Our target is a spermidine/spermine N1-acetyltransferase family member 2b from Percomorphaceae, a large group of fishes, and the chain shown may be only one domain of it. Its family is named for enzymes that transfer acetyl groups.

Target sequence: VMNFAIRLATKADFKDIWRLLRVSLMDSQTILQHHGFKQNPCFECFVAVVPDEHKSKEGFTTVGCALYFDMYDTWKGQSVYLDHFYVMPEFRGFGIGKALLSNVAKEGAWLQLNVVDWNTPSLDFFAARGAQDITVKEGWHVIHFDGQNLDRLANETRQN

The binder is a nanobody, a single antibody domain that reaches its target mostly through three loops, CDR1, CDR2 and CDR3. Residues are numbered sequentially along each chain as shown.

Starting binder: QVQLVESGGGVVQPGRSLRLSCAASGSTDRIGIMGWYRQAPGKQRELVASIFIEDGFTNYADSVKGRFTISRDNSKNTMYLQMNSLKPEDTAVYYCYALAPIVDDDDHVRIKRYWGQGTQVTVSS

Predicted structure:
């Protein structure tokens, strides 16, 4: 049985958080683009920690993280958005991801995230925990205006 | 608070070089990651390169690997993107970014993402 703990990050965790984000950024660069460049969201961070006897091959004991932020939905009220979610491969299958997700879920009335359609392992993971794909179930679409399209939209009245 | 200011953009011919700079100011002592994104007309913003401040580890998009180099001047909190062998498809607005923590009164840690305003790079004959 692998023992682990989930806790909020402290400043002592910065080095490990950057390490975990480094790997995740290589695999998940579209997640960082989700919020555009106009806002500086403040992310809360949980870390997953294992005892020294279970440390990674490289000697790390902080083996996963979840970054989330508060948002408001006019119909559902206070919610949390899961921006980043990562567990080191050698520590998967021990319930660490589930525990990270559970701790994030305690922070709001419901939990939202986006998963790209080809990422079947992530879709399966969340579905097994009762997630609903509201694109399929309710027909919602995610609509973005960004870059030149956003600029053009913002300046639409110039010719008139 | 962290402020990021890009410079070095311009219009150049294919095959030429440009060097972008990003100067960070404010509460810069705990920046963990800096990097560059770009956004071409009609396309989504994409990562170009990143650098981890503690160990200098660098990361590059496949499309720029071998042509672009990210580097840093620790003494001036300035990050650079050397762009060699420029191609028309490198035309985009280039944005500097940084990730840095904020520690509040109860030692609660938050991570904040900062963007610069962007600098235009145009590669055309």
């Amino acid at each position: 049985v692998m023992n682990f703990a989930i806790r909020l990050a402290t400043k002592a965790d910065f080095k490990d958080i950057w390490r975990l984000l480094r790997v995740s950024l290589m695999d998940s660069q579209t997640i960082l683009q989700h919020h555009g460049f106009k806002q500086n969201p403040c992310f809360e961070c949980f870390v997953a920690v294992v005892p020294d006897e279970h440390k990674s091959k490289e000697g790390f004991t902080t083996v996963g993280c979840a970054l989330y932020f508060d948002m408001y939905d006019t119909w559902k009220g206070q919610s949390v958005y899961l921006d980043h979610f990562y567990v080191m491969p050698e520590f998967r299958g021990f319930g660490i991801g589930k525990a990270l997700l559970s701790n994030v879920a305690k922070e709001g009335a419901w939990l939202q995230l986006n998963v790209v359609d080809w990422n079947t392992p992530s879709l399966d993971f969340f579905a097994a925990r009762g997630a609903q794909d509201i694109t399929v179930k309710e027909g919602w679409h995610v609509i973005h205006f960004d870059g030149q399209n956003l600029d053009r939209l913002a300046n639409e009245t110039r010719q008139n | 608070q962290v402020q990021l200011v890009e410079s070095g953009g311009g219009v150049v011919q294919p095959g030429r070089s440009l060097r972008l700079s990003c100067a960070a100011s404010g509460s810069t002592d705990r920046i963990g990651i800096m990097g560059w994104y770009r956004q071409a007309p009609g396309k989504q913003r994409e990562l170009v390169a990143s650098i981890f401040i503690e160990d200098g580890f660098t990361n590059y998009a496949d499309s720029v690997k071998g042509r672009f180099t990210i580097s840093r001047d620790n003494s001036k909190n300035t990050m650079y993107l050397q762009m060699n062998s420029l191609k028309p498809e490198d035309t985009a607005v280039y944005y500097c970014y940084a990730l840095a923590p904020i520690v509040d009164d109860d030692d609660h840690v938050r991570i904040k993402r900062y963007w610069g305003q962007g600098t235009q790079v145009t590669v055309s004959s």

Every structure here is predicted, every verdict on binding is inferred from such predictions, and nothing was measured.

Where does the binder sit? One part of the site is helical and mixes greasy side chains (Phe14, Trp18, Leu21, Leu25, Met26) with positively charged ones (Lys11, Lys15, Arg22). Beside it runs a strand with Phe43 and Glu44, flanked by loop residues such as Asn40 and Cys42. In the starting model, the binder's CDR1 and CDR2 lie over the helical part, while CDR3 spans both. This starting design is the first incumbent, and each mutant is compared with the incumbent of its moment.

## Mutant 1: L99M

Leu99 is in CDR3. What happens if it becomes methionine, which is also nonpolar but longer and more flexible?

Prediction: L99M is expected to neither help nor hurt, and the incumbent stays. Leu99 packs against the target's Trp18; Met99 keeps that contact and adds Leu21. One greasy side chain replaces another, which probably explains why so little changes.

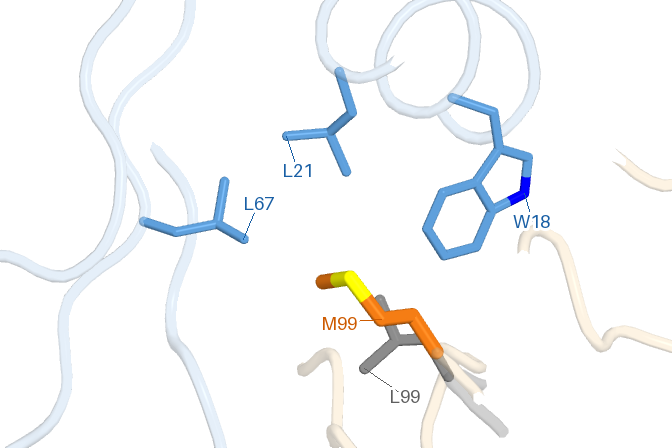
The mutation L99M, with the old side chain in gray, the new one in orange and the target's Trp18, Leu21 and Leu67 in blue. These views use one predicted model apiece and draw its polar contacts as dashes; only those that persist from model to model count as bonds in the text.

## Mutant 2: R30L/I111V

Now two mutations together: Arg30 in CDR1 loses its charge to become leucine, and Ile111 in CDR3 is trimmed to valine. Does the pair pay off?

Prediction: R30L/I111V is a poorer predicted binder than the incumbent, which stays. Position 30 has no steady target contact before or after. Ile111 packs on the target's Trp18 and Phe43 and pairs backbone to backbone with Phe43; Val111 keeps the pairing and Trp18 but loses the packing on Phe43. The smaller side chain may cover less of the greasy surface, though the pair alone cannot say which mutation matters.

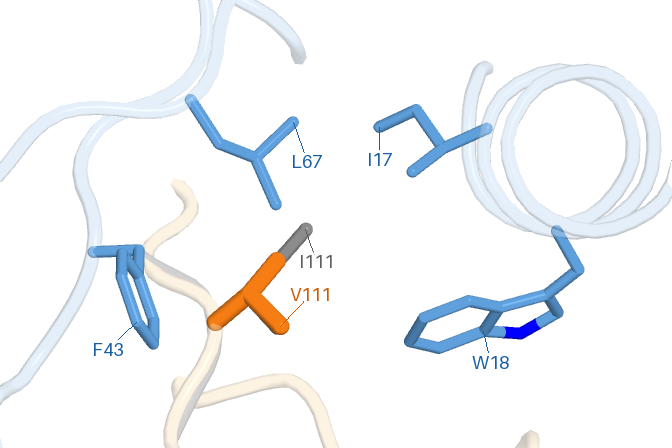
The I111V part of the mutant, near the target's Ile17, Trp18, Phe43 and Leu67.

## Mutant 3: F52V/K112P

Phe52 in CDR2 becomes the much smaller valine, while Lys112 in CDR3 becomes proline, short and rigid. Can the interface absorb both?

Prediction: F52V/K112P is predicted to weaken binding, so the incumbent remains. Phe52 packs on the target's Trp18, Arg22 and Leu25, and Lys112 lies along Asn40 and Cys42. The model does not settle where either new side chain goes, so the contacts offer no firm explanation, and the blame cannot be divided.

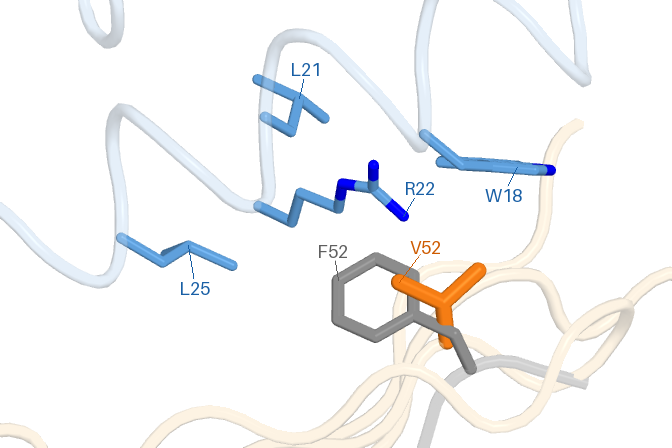
The F52V part of the mutant, near the target's Trp18, Leu21, Arg22 and Leu25.

## Mutant 4: F52W/I111W

If greasy contacts are useful, are bigger ones better? Here Phe52 and Ile111 both become tryptophan, the largest side chain.

Prediction: F52W/I111W is computed to be strongly unfavorable, and the incumbent holds. Phe52 starts on Trp18, Arg22 and Leu25 of the target, Ile111 on Trp18 and Phe43. Neither tryptophan finds a dependable position in the model. A plausible inference is that there is too little room for the added bulk, but at which position, or both, is left open.

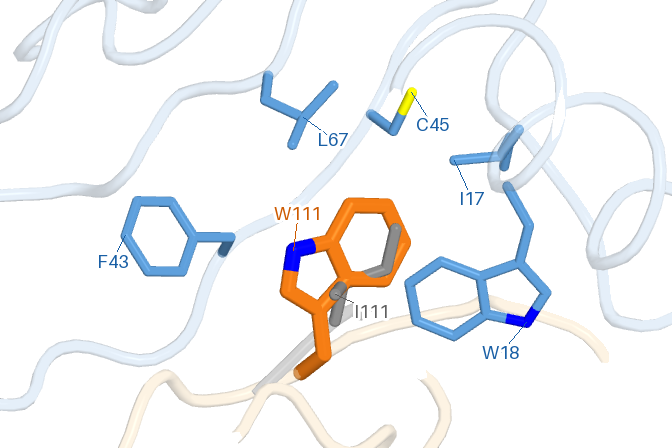
The I111W part of the mutant, near the target's Ile17, Trp18, Phe43, Cys45 and Leu67.

## Mutant 5: F52K/I111V

What if Phe52 gives way to lysine, long and positively charged, while Ile111 becomes valine?

Prediction: F52K/I111V is expected to hurt badly; the incumbent is kept. Phe52's neighbors on the target are Trp18, Leu25 and the positively charged Arg22. The placement of both new side chains is uncertain, yet simple charge suggests a reason: a lysine here would bring a positive charge toward Arg22 and give up greasy surface. The two mutations are not separated.

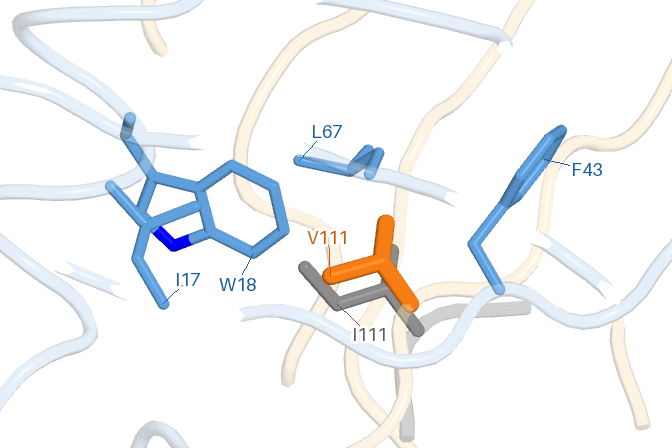
The I111V part of the mutant, near the target's Ile17, Trp18, Phe43 and Leu67.

## Mutant 6: R30F/R110W

Two arginines become aromatic: Arg30 in CDR1 turns to phenylalanine and Arg110 in CDR3 to tryptophan. Is a ring worth more than a charge?

Prediction: R30F/R110W is a poorer predicted binder, and the incumbent stands. Arg30 has no steady contact to lose. Arg110 packs on the target's Cys42 and Glu44 and forms a salt bridge with Glu44. Tryptophan carries no charge to answer that glutamate, a likely part of the loss, although both new side chains are poorly placed in the model and the mutations came together.

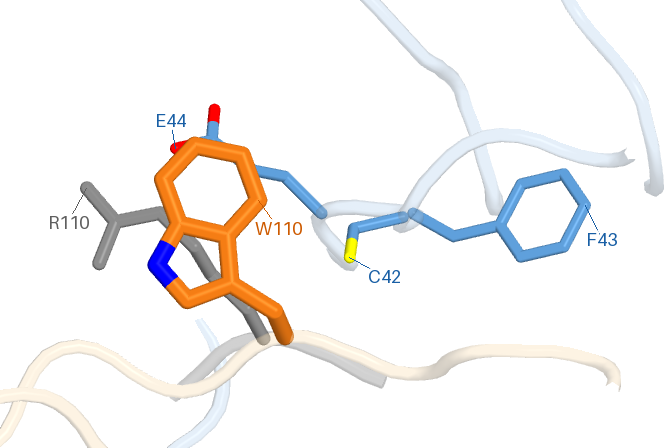
The R110W part of the mutant, near the target's Cys42, Phe43 and Glu44.

## Mutant 7: S50P/F52L

In CDR2, Ser50 becomes proline, trading a small polar side chain for a nonpolar one, and Phe52 becomes leucine, greasy but slimmer. What do we expect?

Prediction: S50P/F52L is predicted to strengthen binding, and it becomes the new incumbent. Ser50 has no steady target contact, whereas Pro50 packs on Met26. Leu52 holds on to Trp18 but gives up Phe52's contacts with Arg22 and Leu25. Nearby, the binder's Ile33 gains Arg22 and Leu47 gains Met26, while Asp55 loses its salt bridge with Arg22. The new nonpolar contacts with Met26 may help outweigh the losses, but the credit belongs to the pair.

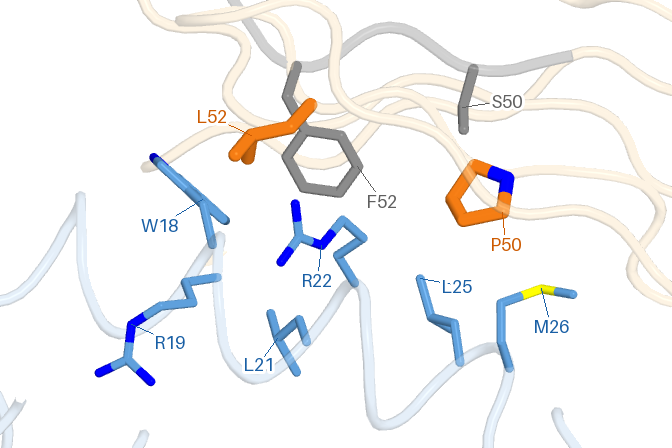
The mutations S50P and F52L, near the target's Trp18, Arg19, Leu21, Arg22, Leu25 and Met26.

## Mutant 8: I111V

Valine at position 111 has so far come only with a partner. How does I111V do alone, on the new incumbent?

Prediction: I111V is computed to be unfavorable, and the incumbent is unchanged. The contact list does not explain this. Val111 keeps Trp18, Phe43 and the backbone pairing with Phe43, and even adds Leu67. Perhaps the smaller side chain simply fills the greasy space less well.

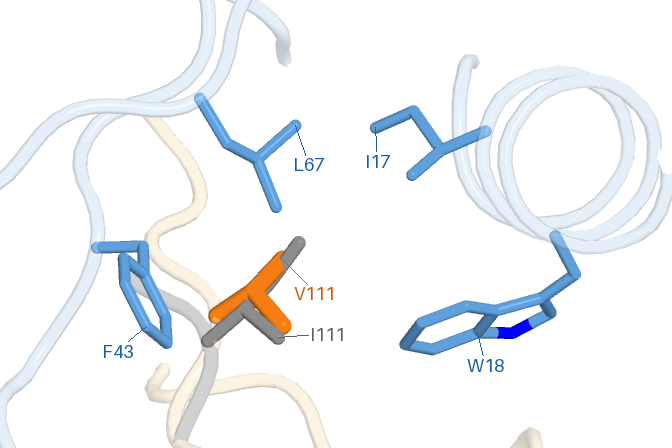
The mutation I111V, near the target's Ile17, Trp18, Phe43 and Leu67.

## Mutant 9: F57G

Phe57 in CDR2 packs on the target's Arg22. Should a large aromatic side chain be exchanged for glycine, which has none?

Prediction: F57G is a better predicted binder and takes over as the incumbent. Gly57 makes only slight contact with Arg22, and Arg110 in CDR3 no longer packs on Cys42. In return, the backbone of the binder's Thr58 gains a hydrogen bond to Arg22. It may be that removing the bulk lets the loop come closer, which would mean Phe57's contact was not worth its size.

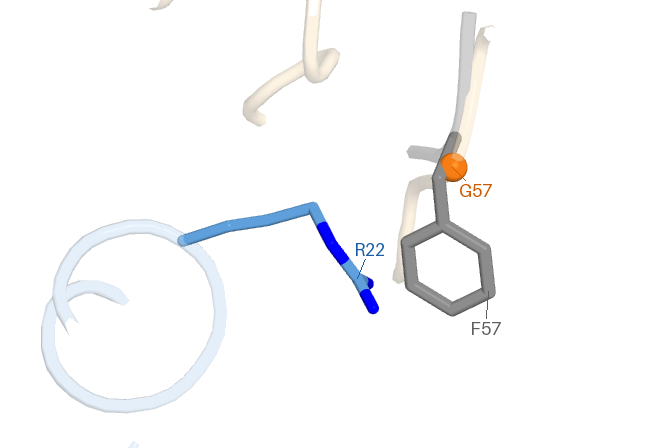
The mutation F57G, near the target's Arg22.

## Mutant 10: I33L/L99F

Ile33 in CDR1 becomes leucine, the same size but a different shape, and Leu99 in CDR3 becomes phenylalanine, larger and aromatic. Do the two loops gain?

Prediction: I33L/L99F is expected to help, and it is the new incumbent. Leu33 keeps Leu21 and Arg22 but lets go of Trp18. Phe99 keeps Trp18 and reaches Leu21 as well. Elsewhere Leu52 gains Arg22 and Ile111 gains Ile17, while Arg45 and Tyr95 leave Phe37. The larger ring of Phe99 could account for its wider contact, but this mutant does not show how the benefit is shared.

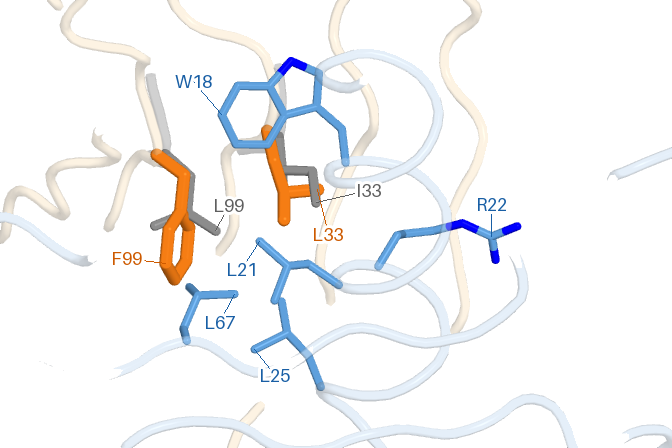
The mutations I33L and L99F, near the target's Trp18, Leu21, Arg22, Leu25 and Leu67.

## Mutant 11: R113H

Arg113, near the end of CDR3, packs on the target's Phe43 and forms a salt bridge with Asp83. Will histidine, shorter and less reliably charged, do as well?

Prediction: R113H is predicted to weaken binding, and the incumbent stays. His113 still packs on Phe43, but the salt bridge is gone, and Ile111 loses its own packing on Phe43. Histidine probably gives up the charge pairing without gaining enough greasy contact in exchange.

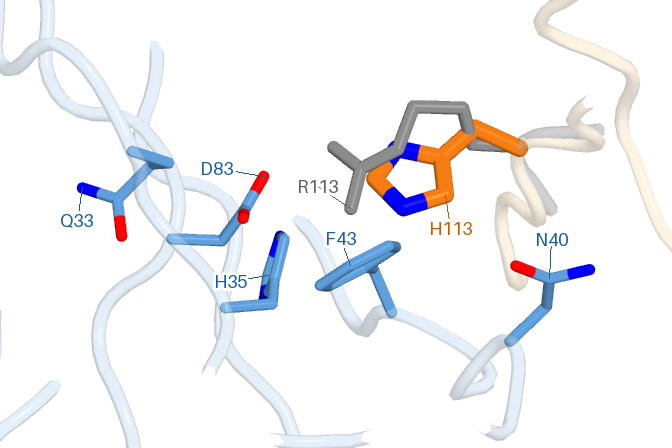
The mutation R113H, near the target's Gln33, His35, Asn40, Phe43 and Asp83.

## Mutant 12: R113I

What if Arg113 gives up charge altogether and becomes isoleucine?

Prediction: R113I leaves predicted binding about level, so the incumbent is retained. The salt bridge with Asp83 disappears, but Ile113 packs on Ile31, Pro41 and Phe43 and pairs backbone to backbone with Pro41. Greasy contact appears to make up for the lost charge. There are further trades: Tyr37 of the binder gains His35, while Pro50 loses Met26.

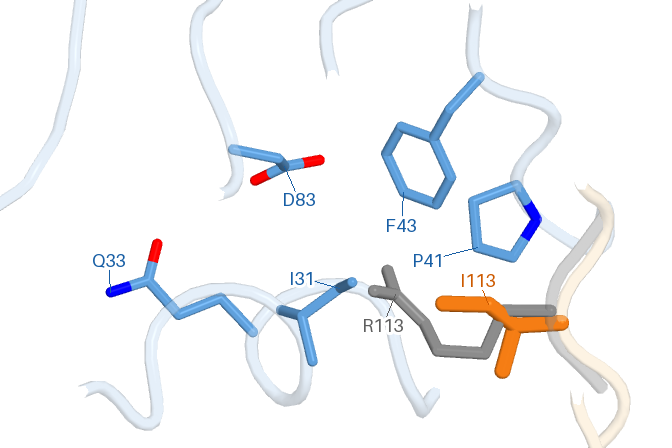
The mutation R113I, near the target's Ile31, Gln33, Pro41, Phe43 and Asp83.

## Mutant 13: L52F/R113M

Here Leu52 returns to phenylalanine while Arg113 becomes methionine, long and nonpolar. How does the combination fare?

Prediction: L52F/R113M is a poorer predicted binder than the incumbent, which stays. Leu52 packs on the target's Trp18, Arg19 and Arg22; Phe52 keeps only Trp18. Met113 loses Phe43 and Asp83 and gains Pro41. The lost contacts at position 52 could be the cause, but two changes at once leave that unproven.

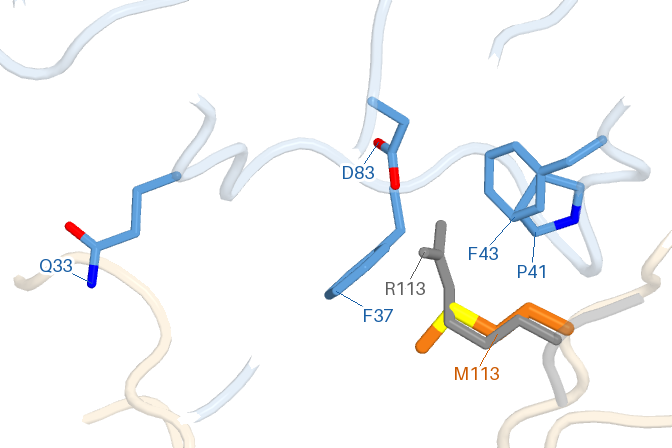
The R113M part of the mutant, near the target's Gln33, Phe37, Pro41, Phe43 and Asp83.

## Mutant 14: R113M

And methionine at position 113 by itself?

Prediction: R113M is computed to be neither favorable nor unfavorable, and the incumbent remains. The salt bridge with Asp83 and the packing on Phe43 go, while Met113 packs on Ile31 and Pro41 and its backbone hydrogen-bonds to Asn40 and Pro41. As with isoleucine, nonpolar contact seems to compensate for the missing charge.

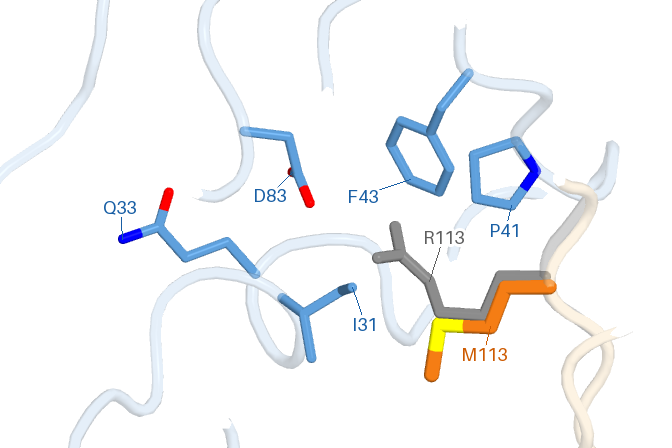
The mutation R113M, near the target's Ile31, Gln33, Pro41, Phe43 and Asp83.

## Mutant 15: L52F

Now the other half: what does L52F do alone?

Prediction: L52F is expected to hurt badly, and the incumbent is kept. Phe52 retains Trp18 but loses Arg19 and Arg22, and the hydrogen bonds from Thr58 and Asn59 to Arg22 vanish, with only one from Gly57's backbone gained. The larger ring probably fits poorly in this version of the loop. Since R113M alone is neutral, Phe52 is also the likely source of the loss in L52F/R113M.

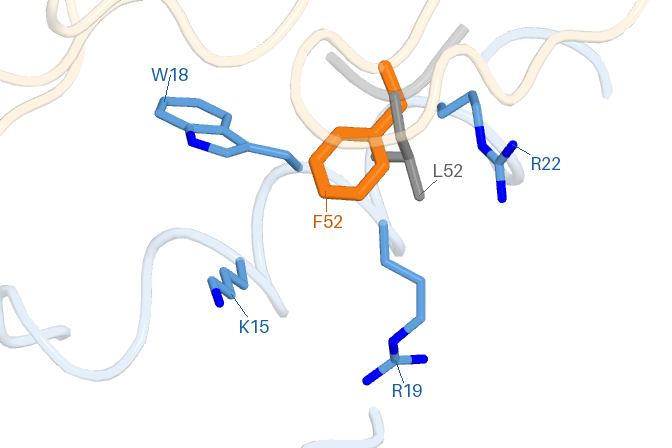
The mutation L52F, near the target's Lys15, Trp18, Arg19 and Arg22.

## Mutant 16: F99L

Phe99 arrived together with Leu33. If it goes back to leucine and Leu33 stays, what follows?

Prediction: F99L is predicted to weaken binding, and the incumbent stands. Leu99 keeps Trp18 but loses Leu21; Leu33 also drops Leu21, and Pro50 drops Met26. So Phe99 earns a share of the credit for I33L/L99F. Its larger aromatic surface is the likely reason.

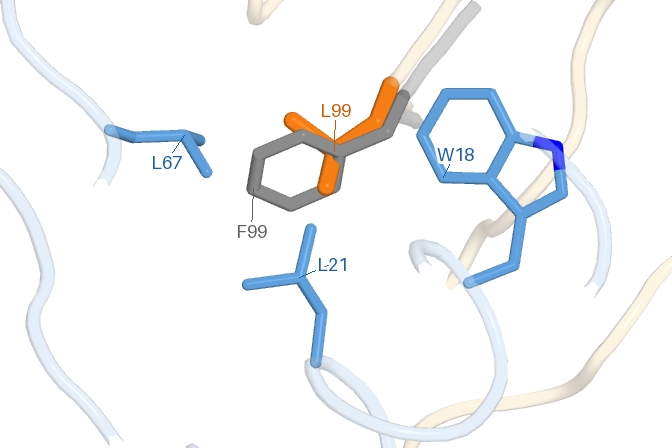
The mutation F99L, near the target's Trp18, Leu21 and Leu67.

## What this target wants

The overall best is the last incumbent, which carries I33L, S50P, F52L, F57G and L99F. It is predicted to bind far more strongly than the starting design.

Final binder: QVQLVESGGGVVQPGRSLRLSCAASGSTDRIGLMGWYRQAPGKQRELVAPILIEDGGTNYADSVKGRFTISRDNSKNTMYLQMNSLKPEDTAVYYCYAFAPIVDDDDHVRIKRYWGQGTQVTVSS

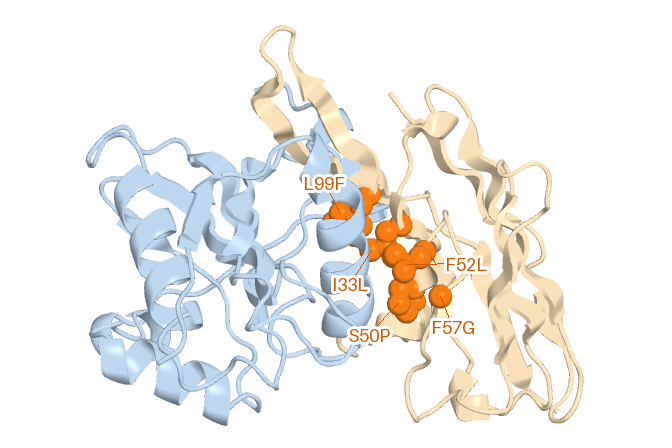
The whole final complex, with the target in pale blue, the binder in pale orange and the side chains that differ from the start as orange spheres.

What do the predictions favor? First, greasy side chains of the right size over the helical surface around Trp18, Leu21, Arg22 and Met26. At position 52 that means leucine: going back to phenylalanine is costly, and valine, tryptophan and lysine all appear in losing pairs. At 99, phenylalanine is favored over leucine; methionine merely matched leucine in the starting design. Leu33 and Pro50 belong to winning pairs, but neither was tested alone.

Second, bulk is not always welcome. At 57, glycine is favored over phenylalanine. At 111, isoleucine sits among Ile17, Trp18, Phe43, Cys45 and Leu67; valine alone is predicted to be worse, and tryptophan appears only in a mutant that loses heavily.

Third, charge should answer charge. Glu54 forms a salt bridge with the target's Lys15 and Asp107 one with Lys11, though neither was varied. Arg110 lies against Glu44, and replacing it with tryptophan, alongside R30F, is unfavorable. Position 113 is more forgiving: arginine pairs with Asp83, isoleucine and methionine do about as well through nonpolar contact, and histidine falls short.

What should be avoided, then? The predictions advise against a positive charge at 52, oversized rings in CDR2, and trimming Ile111.